Researcher: The target is a putative uroporphyrin-III c-methyltransferase from Hyphomicrobium.

Its sequence: MATKSVQRQASIGLKRVYDPPSADDGMRVLVDRLWPRGLSKDAAKVDVWMKEAAPSAELRKWFHHEPERWNEFKHRYRQELAANVDAVEYLRELAKSKPLTLLFAAHDTEHNNAVVLLDFLQHGHAPRPQTSPAQAR

The starting nanobody, numbered sequentially along the chain: EVQLVESGGGLVQTGGSLRLSCTASGSISSFLGLGWYRQVPGTQYELVAGIASSGKTYYEDSVKGRFTISRDNAKNTLYLQMNSLKPEDTGMYYCAGFSRDEDGLSWGQGTQVTVSS

Co-folded model of the target and the binder:
Amino acid sequence: MATKSVQRQASIGLKRVYDPPSADDGMRVLVDRLWPRGLSKDAAKVDVWMKEAAPSAELRKWFHHEPERWNEFKHRYRQELAANVDAVEYLRELAKSKPLTLLFAAHDTEHNNAVVLLDFLQHGHAPRPQTSPAQAR
Amino acid sequence: EVQLVESGGGLVQTGGSLRLSCTASGSISSFLGLGWYRQVPGTQYELVAGIASSGKTYYEDSVKGRFTISRDNAKNTLYLQMNSLKPEDTGMYYCAGFSRDEDGLSWGQGTQVTVSS
Repeated sequence: MATKSVQRQASIGLKRVYDPPSADDGMRVLVDRLWPRGLSKDAAKVDVWMKEAAPSAELRKWFHHEPERWNEFKHRYRQELAANVDAVEYLRELAKSKPLTLLFAAHDTEHNNAVVLLDFLQHGHAPRPQTSPAQAR
Repeated sequence: EVQLVESGGGLVQTGGSLRLSCTASGSISSFLGLGWYRQVPGTQYELVAGIASSGKTYYEDSVKGRFTISRDNAKNTLYLQMNSLKPEDTGMYYCAGFSRDEDGLSWGQGTQVTVSS
């Protein structure tokens, strides 16, 4: 261990579920609520389908991949993740000693739910504002 | 290679209970995560309940409060207690685990659960 054994930073990556699987992917976790169209389970090589880690159906439909809604989508999805402690902690536990790749179906590789989830797993935790959360609006 | 064998499936009435068991041929404690997956007819299989090596559990929303995952390392057995069963719970249930030393999941053969109305 280079610095701290407790701070092991297992690789967590992103990949479109339609891109070819690789041995370097490690644990392959699908984080969309809907199964990818036209892709069999054998071809997808999905190890874990965690629909509950995906954005709520309400949030997904509101976002509808509209670019002007991206910043608000990130904010609202992070709030959902902060309230979903069980799913987040489970994923972090699985990633501790083996690579984990978050899979998503969206065409936009930079503005999708998996990008937000990756950042939350690596850097985020429940928001801890120094003041009341009701005033942070 | 660790083999996983499920048991405990069967036919049960709505509102009933079943307890699934999954016995490992090797040490179950070597898995980073263990879980129960199900394939409901017409769907892909999905993680229903998971338990990490730390004991941290995860449940799909549709089963929270009804299903309980647990393990007994001394018996090399993973359990799924399923209460208040509904016809929507009908499907093939698989035990699976992800180890530090192997690529992909180790899967069992599955056990059928059928919930009649």

Modeller: All structures and binding outcomes here are computed, and none has been measured.

Researcher: What does A52T do in the binder's CDR2?

Modeller: It is expected to leave affinity about the same, so the starting design remains the incumbent, the best so far. Alanine and threonine both rest against target Y90 and E93. There seems to be room for a slightly larger side chain, but the added hydroxyl finds no hydrogen-bond partner on the target.

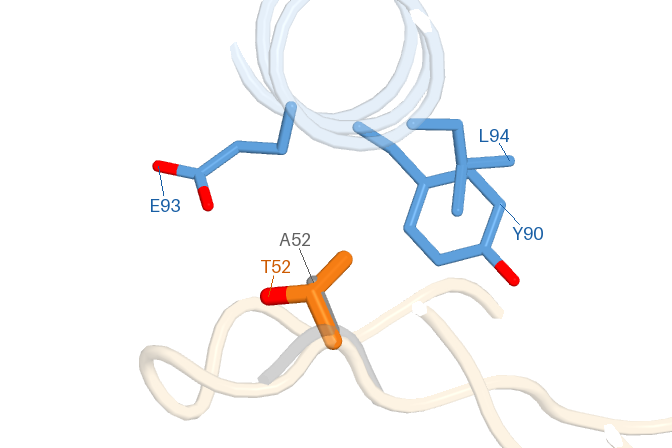
Binder A52T beside target Y90, E93 and L94, with the old side chain gray, the new one orange and target residues blue. Throughout, dashed lines are the polar contacts of just the one model drawn; a bond that most other predictions lack is treated as absent in the text.

Researcher: And D103R, in CDR3?

Modeller: Predicted affinity hardly moves, and the replacement is not kept. The aspartate only grazes target K98, and the arginine only grazes target S22 and A23, so neither charge appears well engaged. Elsewhere, binder Q44 gains contact with target W49, while binder E60 loses its salt bridge to target K51.

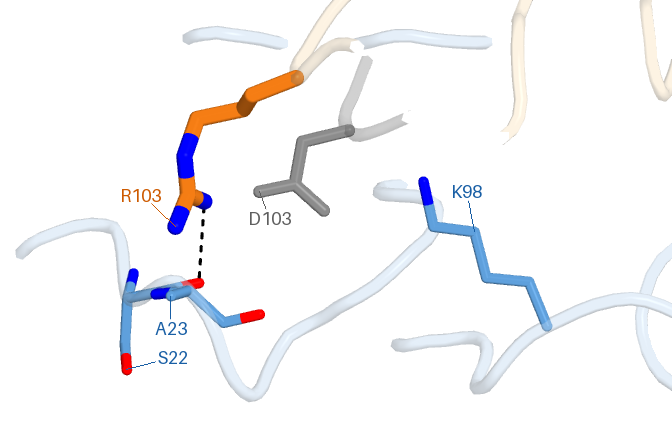
Binder D103R with target S22, A23 and K98.

Researcher: How about L32N in CDR1 together with G104N in CDR3?

Modeller: That mutant is expected to reduce affinity, so the incumbent stays. Binder L32 lies against target K98, and G104 just brushes target D47. The mutant cannot be placed reliably, leaving its contacts unknown. Losing leucine's nonpolar surface or glycine's backbone freedom could each be responsible.

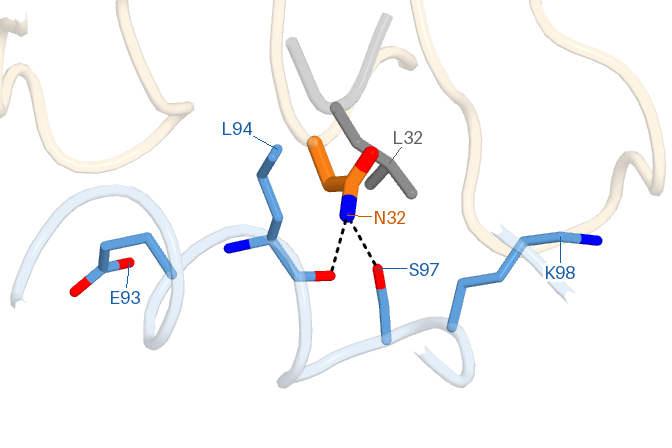
Binder L32N with target E93, L94, S97 and K98.

Researcher: What happens with F98D in CDR3?

Modeller: Expected affinity falls sharply, and phenylalanine stays. Its ring sits against target M27 and K98, whereas the aspartate mutant has no dependable binding geometry. An acid might look attractive beside a lysine, but methionine and the lysine's hydrocarbon stem probably suit a nonpolar partner better.

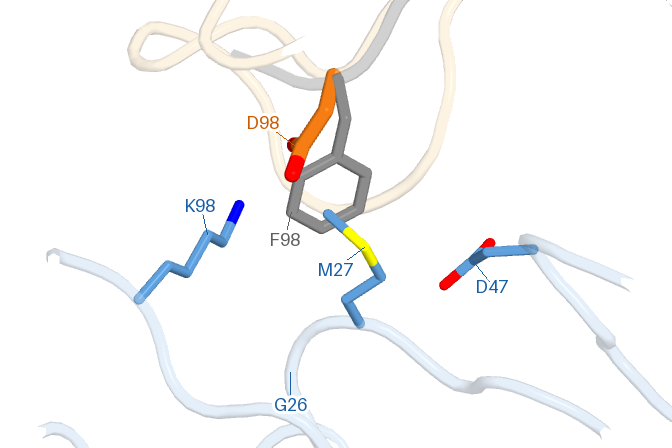
Binder F98D, laid onto the earlier design's pose, with target G26, M27, D47 and K98.

Researcher: What about D103N in CDR3?

Modeller: This is expected to enhance affinity, and the mutant becomes the incumbent. Where aspartate scarcely reaches target K98, asparagine hydrogen-bonds to the backbone of target A23. Binder Q44 also picks up target W49. The amide is about the size of the carboxylate but can donate a hydrogen bond, which may explain the gain. Arginine is a donor too, but is perhaps too long to make this bond.

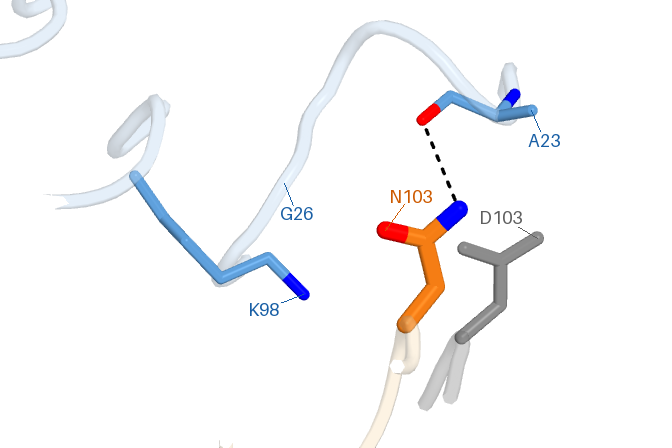
Binder D103N with target A23, G26 and K98.

Researcher: With N103 in place, what does the neighbouring E102Y do?

Modeller: A large reduction in affinity is predicted, so E102 is retained. It hydrogen-bonds to target K98 through its backbone, which tyrosine could in principle also do, yet the mutant has no trustworthy placement. The contacts do not explain this loss.

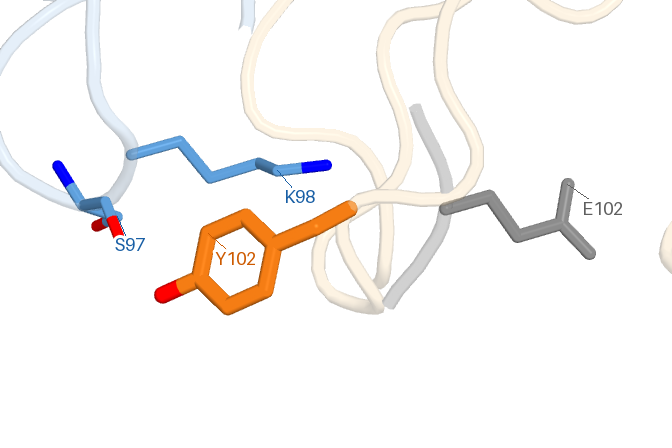
Binder E102Y, overlaid on the earlier design's pose, with target S97 and K98.

Researcher: And Y58K in CDR2?

Modeller: It is expected to reduce affinity greatly and is discarded. Binder Y58 spans target M50, E52, A87 and Y90; how the lysine mutant would sit is uncertain. A flexible, charged chain probably cannot replace the ring's broad surface, even with an acidic target residue nearby.

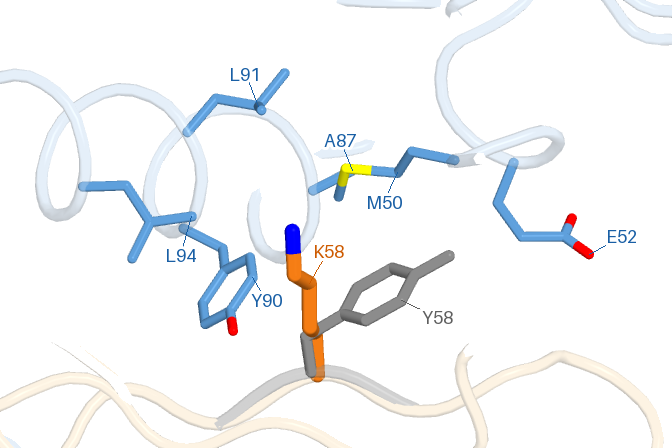
Binder Y58K, laid onto the earlier design's pose, with target M50, E52, A87, Y90, L91 and L94.

Researcher: What comes of G33H in CDR1 with K56V in CDR2?

Modeller: The pair is expected to enhance affinity greatly, and both join N103 in the incumbent. Binder G33 barely reaches target L94, but histidine fits against target V48, Y90 and L94 and hydrogen-bonds to Y90. Binder K56 contacts target E89 and E93, forming a salt bridge with E89; valine gives up that bridge and lies against Y90 and E93.

The backbone of binder I51 also gains a hydrogen bond to target Y90, although binder L47 loses contact with target V48 and Y90. Enclosing this helix-borne tyrosine more fully is a plausible reason for the gain, but neither replacement can be credited alone.

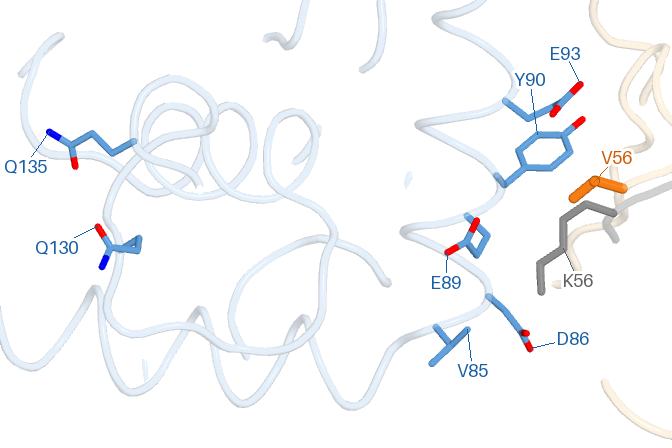
Binder K56V with target V85, D86, E89, Y90, E93, Q130 and Q135.

Researcher: On that background, how does Y58H fare?

Modeller: Modelled affinity is essentially unchanged, so the incumbent keeps tyrosine. Histidine preserves the contacts with target M50, E52 and Y90, drops A87 and adds a hydrogen bond to E52. Binder A52 also loses contact with target Y90. The smaller ring seems an adequate substitute, with the new bond perhaps offsetting the lost packing.

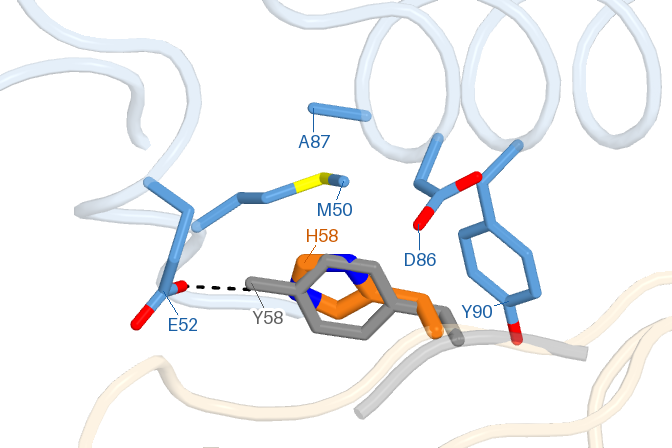
Binder Y58H with target M50, E52, D86, A87 and Y90.

Researcher: And Y58G combined with F98L?

Modeller: Together they are expected to reduce affinity steeply, and neither is kept. Glycine leaves only a glancing contact with target Y90 where tyrosine covered a broad patch. Leucine still meets target M27 and K98 but loses the contact F98 has with target D47. Binder H33 stops packing against target V48 and Y90, and binder I51 loses its bond to Y90. Removing either ring could contribute, and the disturbance appears to spread to neighbours.

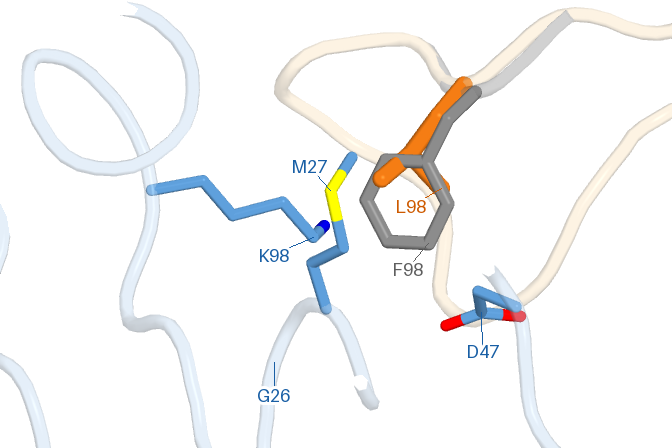
Binder F98L with target G26, M27, D47 and K98.

Researcher: What about A52H in CDR2 with L105K in CDR3?

Modeller: Predicted affinity is much lower, and the incumbent stands. Locally, both look useful. Alanine touches only target Y90, while histidine adds target E93 and L94, with a hydrogen bond to the E93 backbone. Lysine keeps leucine's contact with target D47 and adds a salt bridge.

However, binder H33 loses target V48, and the hydrogen bonds from binder D61 to target E52 and from binder N103 to target A23 disappear. The new contacts may come at the cost of the wider fit.

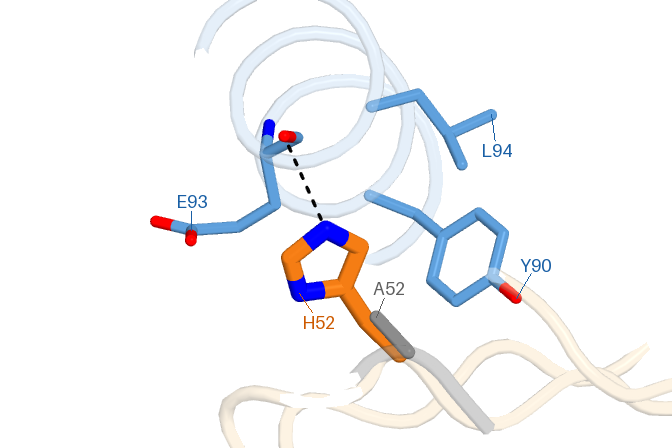
Binder A52H with target Y90, E93 and L94.

Researcher: And A52R with V56H, both in CDR2?

Modeller: This mutant is expected to reduce affinity severely and is set aside. In the incumbent, both small side chains lie on target Y90, with V56 also meeting target E93. No reliable arrangement emerges for the mutant. Crowding against the helix is a reasonable guess, though either replacement could cause it.

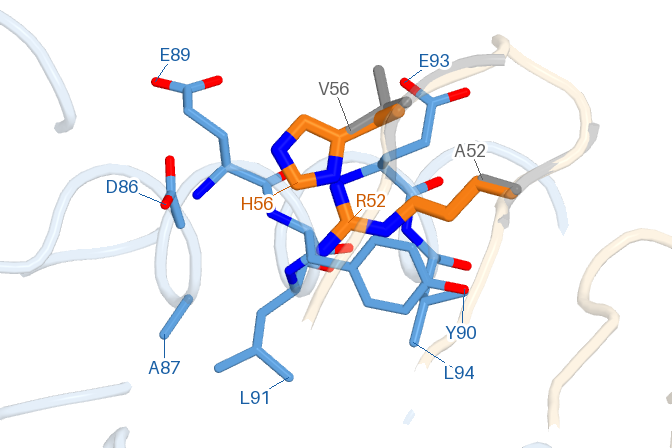
Binder A52R and V56H, overlaid on the earlier design's pose, with target D86, A87, E89, Y90, L91, E93 and L94.

Researcher: How does Y58G do alongside N103V?

Modeller: The prediction is a large loss of affinity, so neither carries forward. Glycine again only skims target Y90, which also loses its packing with binder H33 and A52 and its bond to binder I51. Valine touches target A23 but cannot make the hydrogen bonds that the incumbent's N103 forms with the A23 backbone and target K98. Both mutants containing Y58G fare badly, which casts suspicion on the missing ring without isolating it.

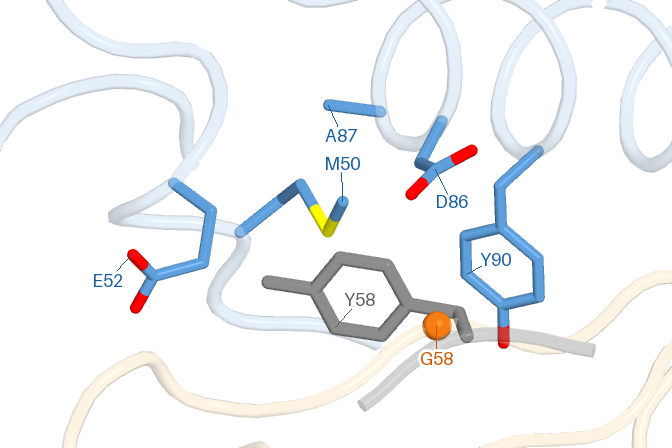
Binder Y58G with target M50, E52, D86, A87 and Y90.

Researcher: What about L32V in CDR1 with Y58H?

Modeller: Affinity is expected to be enhanced, and this mutant becomes the incumbent. Valine contacts target S97 and K98, as leucine does. H58 again lies against target M50, E52 and Y90 and hydrogen-bonds to E52, while binder H33 now also reaches target M27. Since Y58H alone makes little difference, the gain seems to need L32V, by itself or in combination. The shorter side chain may let neighbouring H33 settle differently.

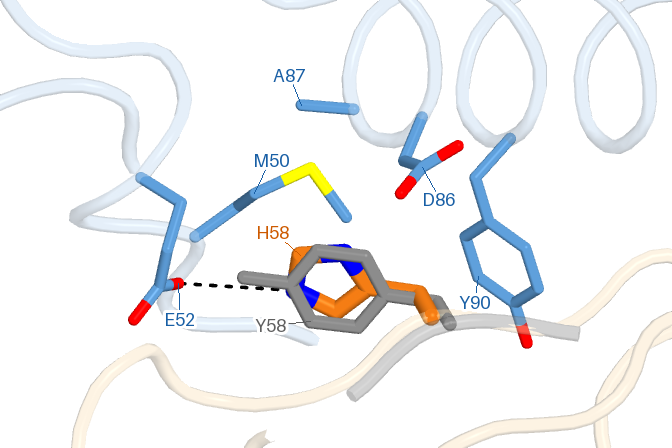
Binder Y58H among target M50, E52, D86, A87 and Y90.

Researcher: And S54G in CDR2 with G104S in CDR3?

Modeller: No appreciable change in affinity is expected, and the incumbent is retained. Binder S54 hydrogen-bonds to target E93, and glycine does so through its backbone instead. Binder position 104 stays at the fringe of target D47 either way. Binder A52 gains contact with target E93 while N103 loses its bond to target A23, changes that may roughly cancel.

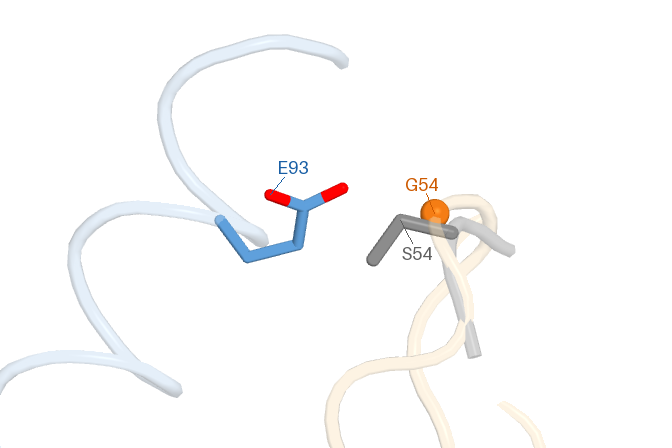
Binder S54G with target E93.

Researcher: What do T57N in CDR2 and L105P in CDR3 do together?

Modeller: They are expected to reduce affinity by a wide margin and are not adopted. Binder position 57 hardly meets target Y90 with either residue, but proline loses most of leucine's contact with target D47. Despite some new contacts elsewhere, binder H33 loses target V48, and binder I51 and A52 lose their hold on target Y90. Proline's constrained backbone may distort CDR3, though T57N could also contribute.

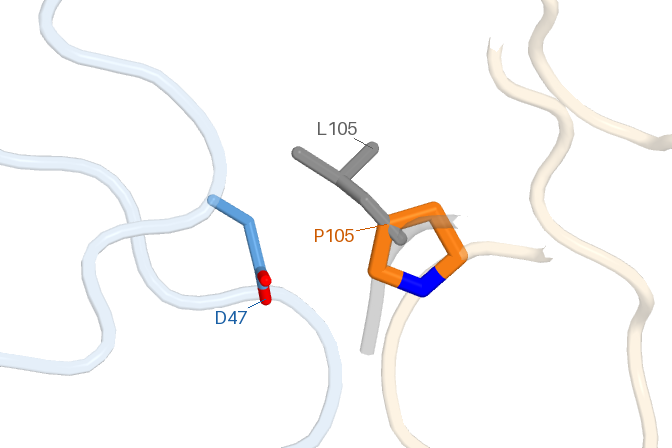
Binder L105P with target D47.

Researcher: Which design is best overall?

Modeller: The one carrying L32V, G33H, K56V, Y58H and D103N. Its interface is confidently modelled, and its predicted affinity is far above that of the starting design.

Its sequence: EVQLVESGGGLVQTGGSLRLSCTASGSISSFVHLGWYRQVPGTQYELVAGIASSGVTHYEDSVKGRFTISRDNAKNTLYLQMNSLKPEDTGMYYCAGFSRDENGLSWGQGTQVTVSS

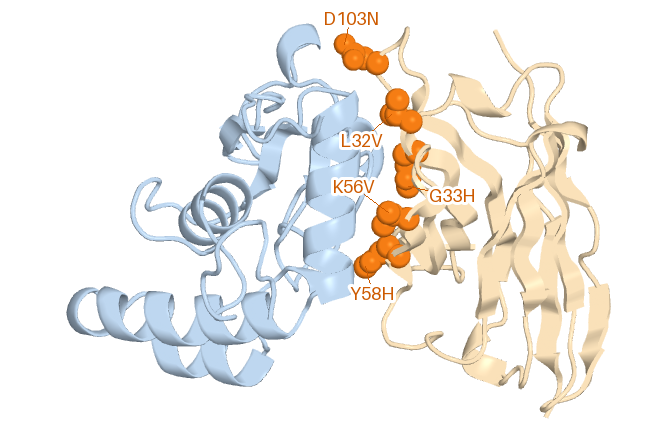
The whole final complex, with the target pale blue, the binder pale orange and side chains that differ from the start as orange spheres.

Researcher: So what does this target want from a binder?

Modeller: The predictions favor surrounding target Y90 with complementary binder side chains: histidine at 33 paired with valine at 56, a small residue at 52, and a tyrosine or histidine ring at 58 that also covers target M50 and E52.

Around target K98, they favor a compact nonpolar residue at binder 32, phenylalanine at binder 98 reaching target M27, and a short hydrogen-bonding amide at 103, with E102 retained. Binder L105 covers target D47. The framework adds a hydrogen bond from Y37 to the target D47 backbone and salt bridges from E46 and E60 to target K51, though no mutant tests these positions.

They disfavor lysine at binder 58, aspartate at 98 and tyrosine at 102. On the weaker evidence of paired replacements, they also warn against glycine at 58, bulky residues at 52, and lysine or proline at 105. An added salt bridge does not guarantee higher predicted affinity; preserving the fit across the whole interface appears to matter more.